# Fitting a helical minibinder to a carrier domain

The surface this binder covers is a mostly helical patch of phenylalanine, leucine and valine side chains, accompanied by acidic and small polar groups. It belongs to the target, a carrier domain-containing protein from Actinomycetes.

Target sequence: MADVDMTDVDMADGVVLAEWCDVLDVDAPSADDDFFELGGNSLLAVTLIERIESRLGVEVPLEQFFVDGRLGTLLDSARSAGAR

The starting binder, 93 residues long: SRKMIVAGARAVLVFMYSKVVPMDKAGKLTHEVVEEIEEDYKKKHEEVHAEVKEAAPGEDKERVDRIFDDAKENDLILLDRIMPAVDEAAANN

The predicted pose of the binder on its target:
Amino acid sequence: MADVDMTDVDMADGVVLAEWCDVLDVDAPSADDDFFELGGNSLLAVTLIERIESRLGVEVPLEQFFVDGRLGTLLDSARSAGAR
Amino acid sequence: SRKMIVAGARAVLVFMYSKVVPMDKAGKLTHEVVEEIEEDYKKKHEEVHAEVKEAAPGEDKERVDRIFDDAKENDLILLDRIMPAVDEAAANN
């Protein structure tokens, strides 16, 4: 039986960045970028979070993302969930 | 500015979701509760929309309308996804 950690920091960051760029159609993301200020909306936010949760097998609180939509905060959330 | 207008519309979304989450966690997200949240959302949206529009320069008032109308459409679609699932669970046909 292989004991493989499927949720490490590098994988979590890669998934978040890929989905962020794809959903917003951007190519140079910054940690201070805010999802809603870049043209995101509530439906796109759900799509983004669902994709991240599906790929990483973690829970990312959507309501907290509505409050603070910065990429850096989202990265921190995914890292914390994955590190468990 | 566009940032300030977006912030206003976003505050209404946060208001709506602040009502959804506690009821969902408590297992009390019934058809009637979702309808009440929708009505509270619509009232709050109208209030914030009017406040932001009044504060905006005349040249920006049309932009305020577009951003708030678009946000309302998206937010109500999101809430509607919750309502059908709640209806099906409660209705028990």

The structures and the effect of every swap are inferred from computer predictions, not measured. Each step edits the baseline, meaning the best design so far.

## Helices 1 and 3 of the binder

N74I/I77Y: keep or toss, as far as binding goes? Toss; predicted binding is far worse. In the baseline, binder N74 rests against target N41 and L43, and binder I77 also meets L43. The variant has no reliable bound position. Losing an amide or adding a bulky ring could spoil the fit, but this step cannot separate the two.

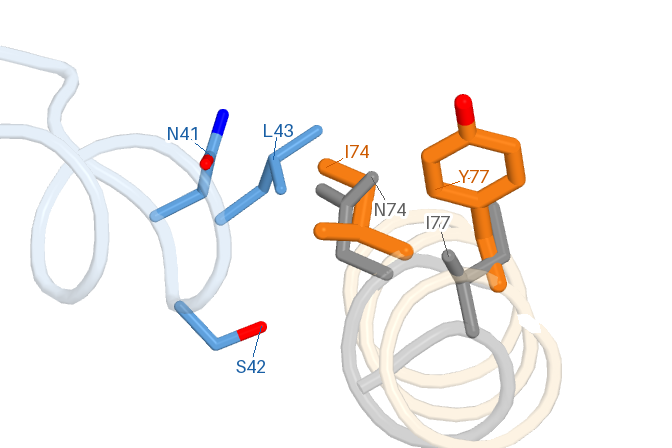
N74I/I77Y near target N41, S42 and L43, with old side chains gray, new ones orange and target residues blue. Each close-up shows one of several predicted models, with close polar atoms joined by dashes; the discussion ignores those that don't recur across predictions.

Does R10F/I77V make the complex less stable? Yes, it is predicted to be much less stable. Binder R10 forms a salt bridge with target D34, lies against F36 and hydrogen-bonds to the backbone of F66 and V67. Phenylalanine cannot supply those polar links, and valine offers target L43 less surface. Either swap may explain why the binder no longer docks convincingly.

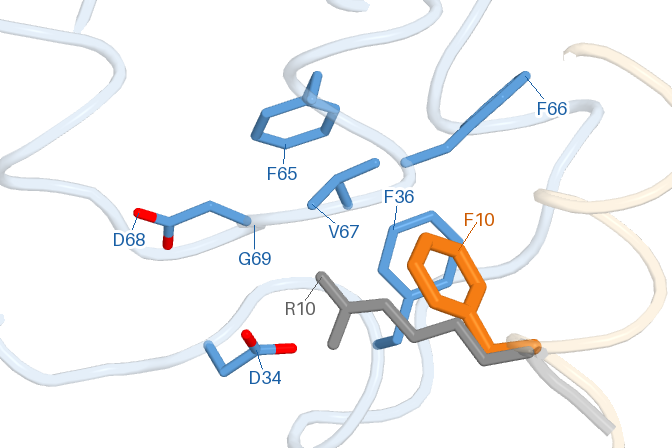
R10F laid onto the baseline pose, near target D34, F36, F66 and V67.

Is binding preserved in the P84G variant? Preserved and improved, by prediction, so G84 joins the baseline. Neither residue makes a lasting target contact from this spot in binder helix 3, so contacts do not explain the gain. Removing a proline may ease strain in the helix.

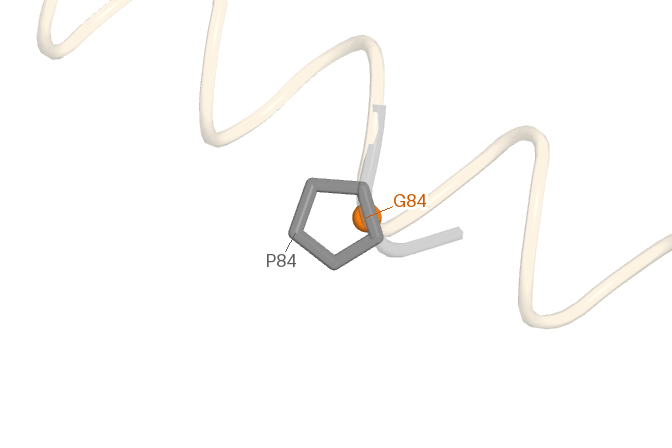
P84G, with no target residue close enough to draw.

## Around target F36, S42 and F66

What would you expect R10H to do to binding strength? Probably weaken it greatly. Histidine still touches target F36 and bonds to the F66 backbone, but the D34 salt bridge and V67 backbone bond disappear. Binder V14 also loses target F66 and V67, and binder L78 loses target V46. Arginine's reach and charge seem to help seat the wider interface.

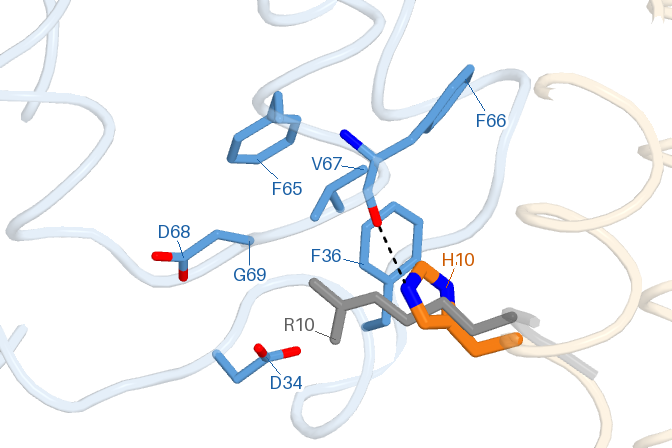
R10H beside target D34, F36, F66 and V67.

Y17W would impair recognition of the target: true? Not true; predicted recognition stays about level, and the baseline keeps tyrosine. Both rings, projecting from binder helix 1, lie against target L62, E63 and F66. There appears to be room for a larger aromatic group but little reward for it.

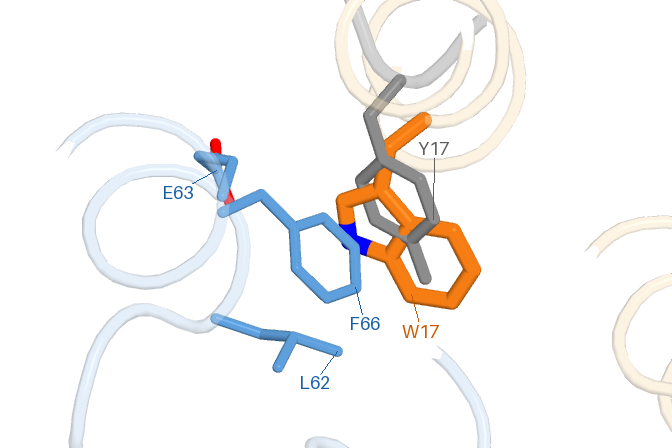
Y17W beside target L62, E63 and F66.

Is the binder improved by D75T? It appears not; modelled binding worsens. Aspartate and threonine both hydrogen-bond from helix 3 to target S42, so the contact alone does not explain the loss. Threonine's branched shape may suit the site less well.

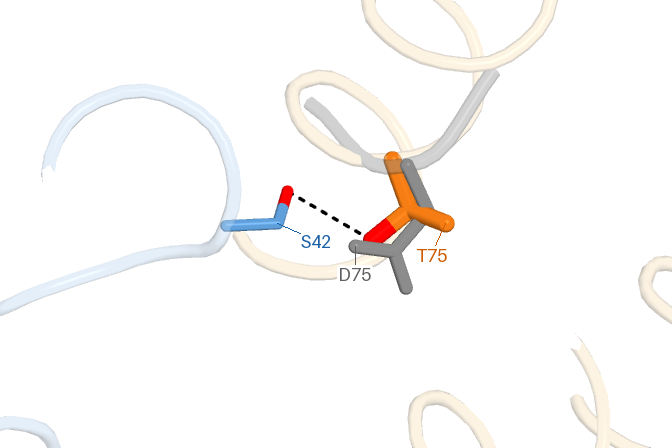
D75T beside target S42.

Would you keep or toss V14N? Toss; computed binding falls sharply. In binder helix 1, asparagine retains valine's contacts with target F66 and V67 and even adds a hydrogen bond to the F66 backbone. That bond probably fails to repay the cost of taking an amide out of water and placing it among nonpolar side chains.

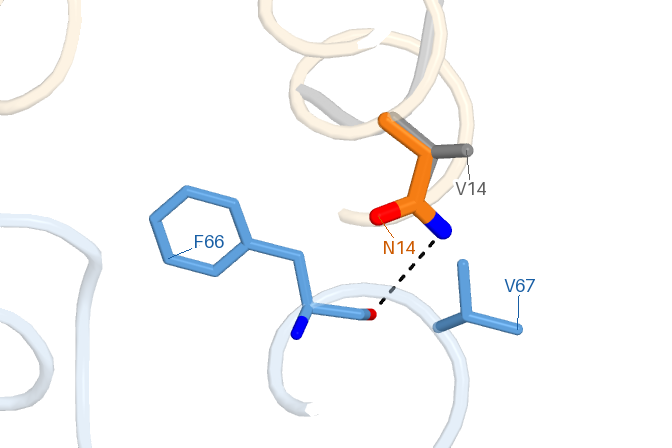
V14N beside target F66 and V67.

Does L13N destabilize the association? Yes, severely, in the prediction. Binder L13 reaches from helix 1 to target F36, S42 and F66, whereas the asparagine variant finds no dependable placement. A spot flanked by two phenylalanines likely needs a hydrophobic occupant.

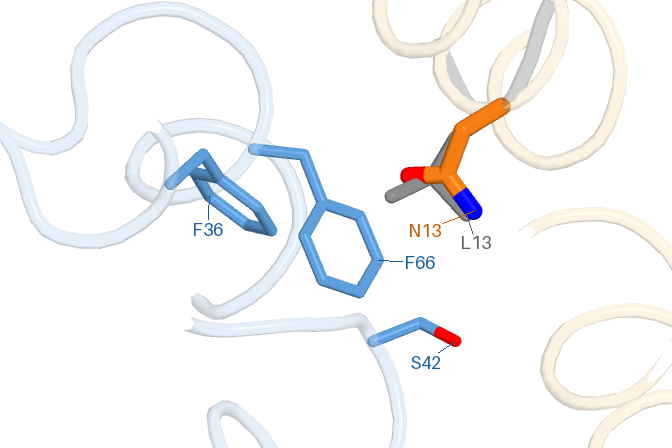
L13N laid onto the baseline pose, with target F36, S42 and F66.

Does binding survive N74Q intact? No, it is predicted to be greatly reduced. Glutamine keeps the contact with target N41 but loses the one with L43. Since it carries the same amide one carbon farther out, the result suggests that length matters at this binder position.

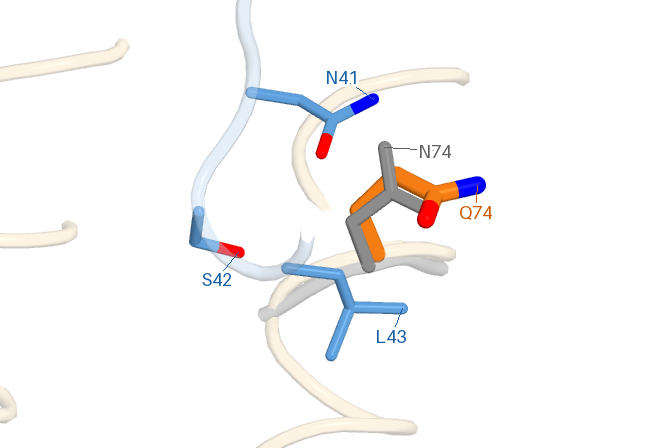
N74Q beside target N41, S42 and L43.

What, if anything, should D75Y do to binding? It is expected to weaken it drastically. The baseline's aspartate bonds to target S42, but with tyrosine the binder cannot be placed with confidence. The ring may be too large for a site that holds a short polar group.

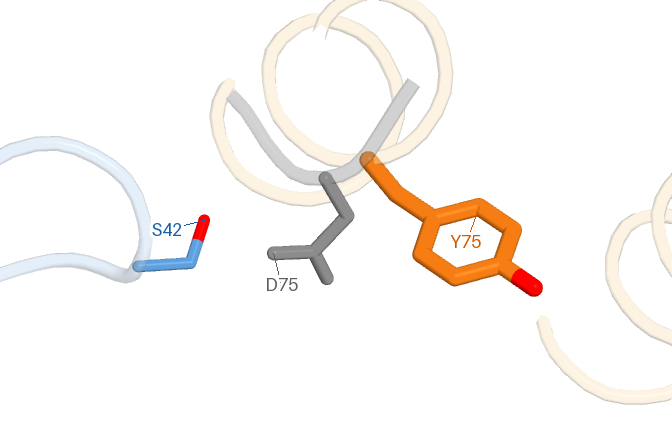
D75Y laid onto the baseline pose, near target S42.

Suppose Y17E/S18N is said to impair recognition: is that true? True; predicted recognition suffers badly. Binder Y17 covers target L62, E63 and F66, while its neighbor S18 has no consistent partner. The variant's docking is uncertain. Trading a ring for a negative charge near target E63 is a plausible cause, though S18N may contribute.

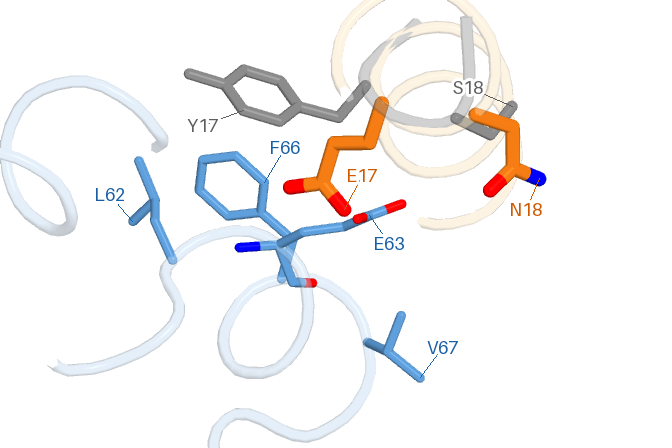
Y17E/S18N laid onto the baseline pose, with target L62, E63, F66 and V67.

## The interface edge, its center and the scaffold behind

Does R2H/D75N make a better binder? It appears so; predicted binding improves, and both swaps enter the baseline. Binder H2 keeps arginine's hydrogen bond to the target E37 backbone, and binder N75 keeps the bond to target S42, which evidently needs no charge.

Elsewhere, binder V6 gains contact with target E37, while binder R10 loses its backbone bond to target V67 and binder L78 parts from target V46. Neither swap is tried alone, so neither can claim the gain.

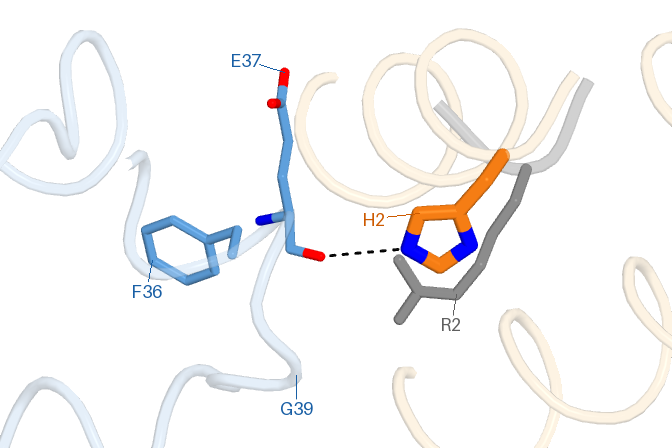
R2H beside target F36, E37 and G39.

R10V: one to keep or one to toss? Toss; modelled binding is much poorer. Valine is too short and nonpolar to reproduce arginine's links to target D34 and the F66 backbone, which may be why no clear bound arrangement emerges.

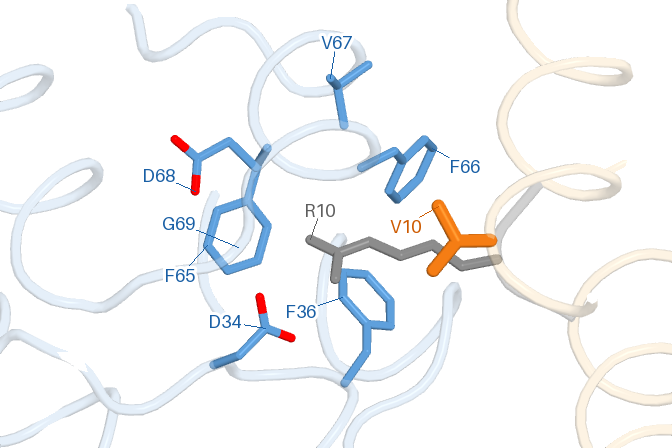
R10V laid onto the baseline pose, near target D34, F36 and F66.

Is the association less stable with E46A/G58P? No, computed stability is about the same, and the baseline stands. Binder position 46 in helix 2 and position 58 in helix 3 have no persistent target contact before or after, which fits the neutral result.

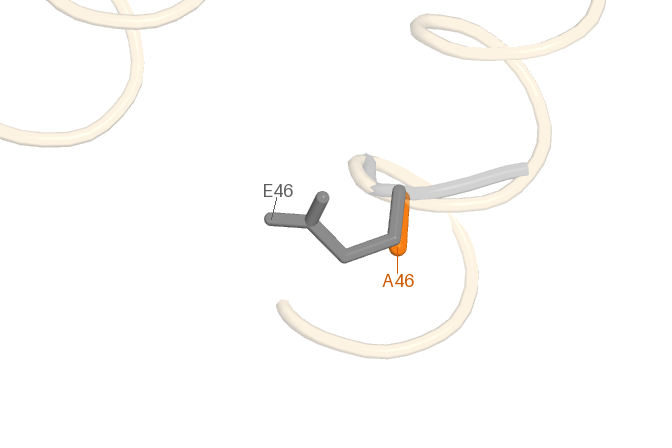
E46A, with no target residue near enough to show.

Does the R10H/L13K variant preserve binding? No, predicted binding drops steeply, and the binder has no trustworthy placement. R10H was already damaging alone, when it cost the salt bridge to target D34. L13K would also put a charge where leucine meets target F36 and F66, though its share of the harm is unknown.

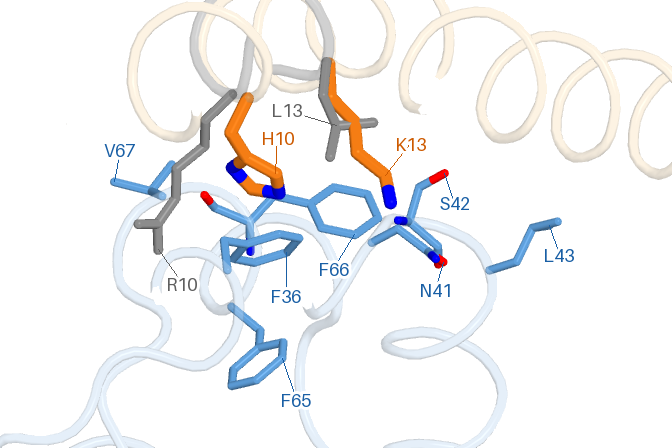
R10H/L13K laid onto the baseline pose, near target F36, S42 and F66.

How would you expect P22E to affect binding strength? It probably strengthens it, and E22 is carried forward. Neither proline nor glutamate steadily touches the target from this position in binder helix 1, leaving the gain unexplained by contacts. As with P84G, replacing a helical proline might let the binder settle into a more suitable shape.

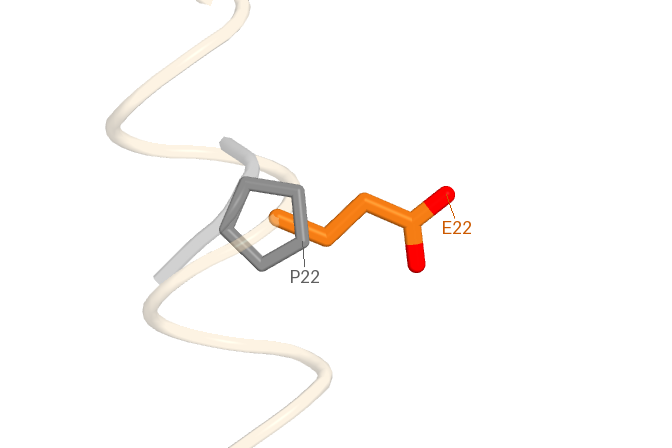
P22E, with no target residue within drawing range.

R10L/Y17F would impair recognition: true or false? True; recognition is predicted to be far worse, with no well-defined complex. Leucine cannot make arginine's polar links to target D34 and F66, while phenylalanine keeps a ring at binder position 17 but drops the hydroxyl. Earlier steps make R10L the likelier cause, although this pair does not isolate it.

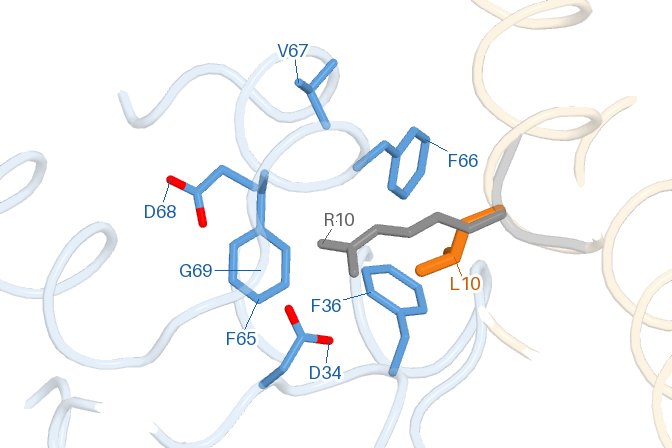
R10L laid onto the baseline pose, near target D34, F36 and F66.

## The whole interface

The best design carries R2H/P22E/D75N/P84G. It is predicted to bind far better than the start, with a confidently modelled interface.

Its sequence: SHKMIVAGARAVLVFMYSKVVEMDKAGKLTHEVVEEIEEDYKKKHEEVHAEVKEAAPGEDKERVDRIFDDAKENNLILLDRIMGAVDEAAANN

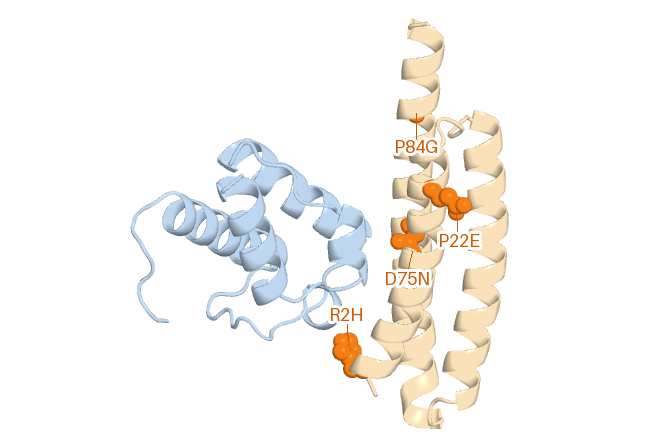
The final complex, with the target pale blue, the binder pale orange and the side chains changed by R2H/P22E/D75N/P84G as orange spheres.

So what does this target want? On binder helix 1, the predictions favor arginine at 10, joining target D34, F36 and the F66 backbone. They favor hydrophobic L13 and V14 against the target's F36, F66 and V67 patch, and an aromatic ring at 17, where tyrosine and tryptophan perform alike. Binder H2, K3 and V6 meet target E37 at the edge.

On binder helix 3, they favor short polar side chains: asparagine at 74 beside target N41 and L43, and asparagine or aspartate at 75 for target S42. Binder I77 and L78 add nonpolar contacts. The final design also shows a salt bridge from binder R81 to target E50, whose contribution no step tests.

The predictions argue against replacing binder R10, putting polar groups at 13 or 14, lengthening 74, or placing threonine or a bulky ring at 75. Away from the contacts, they favor replacing the helical prolines at 22 and 84.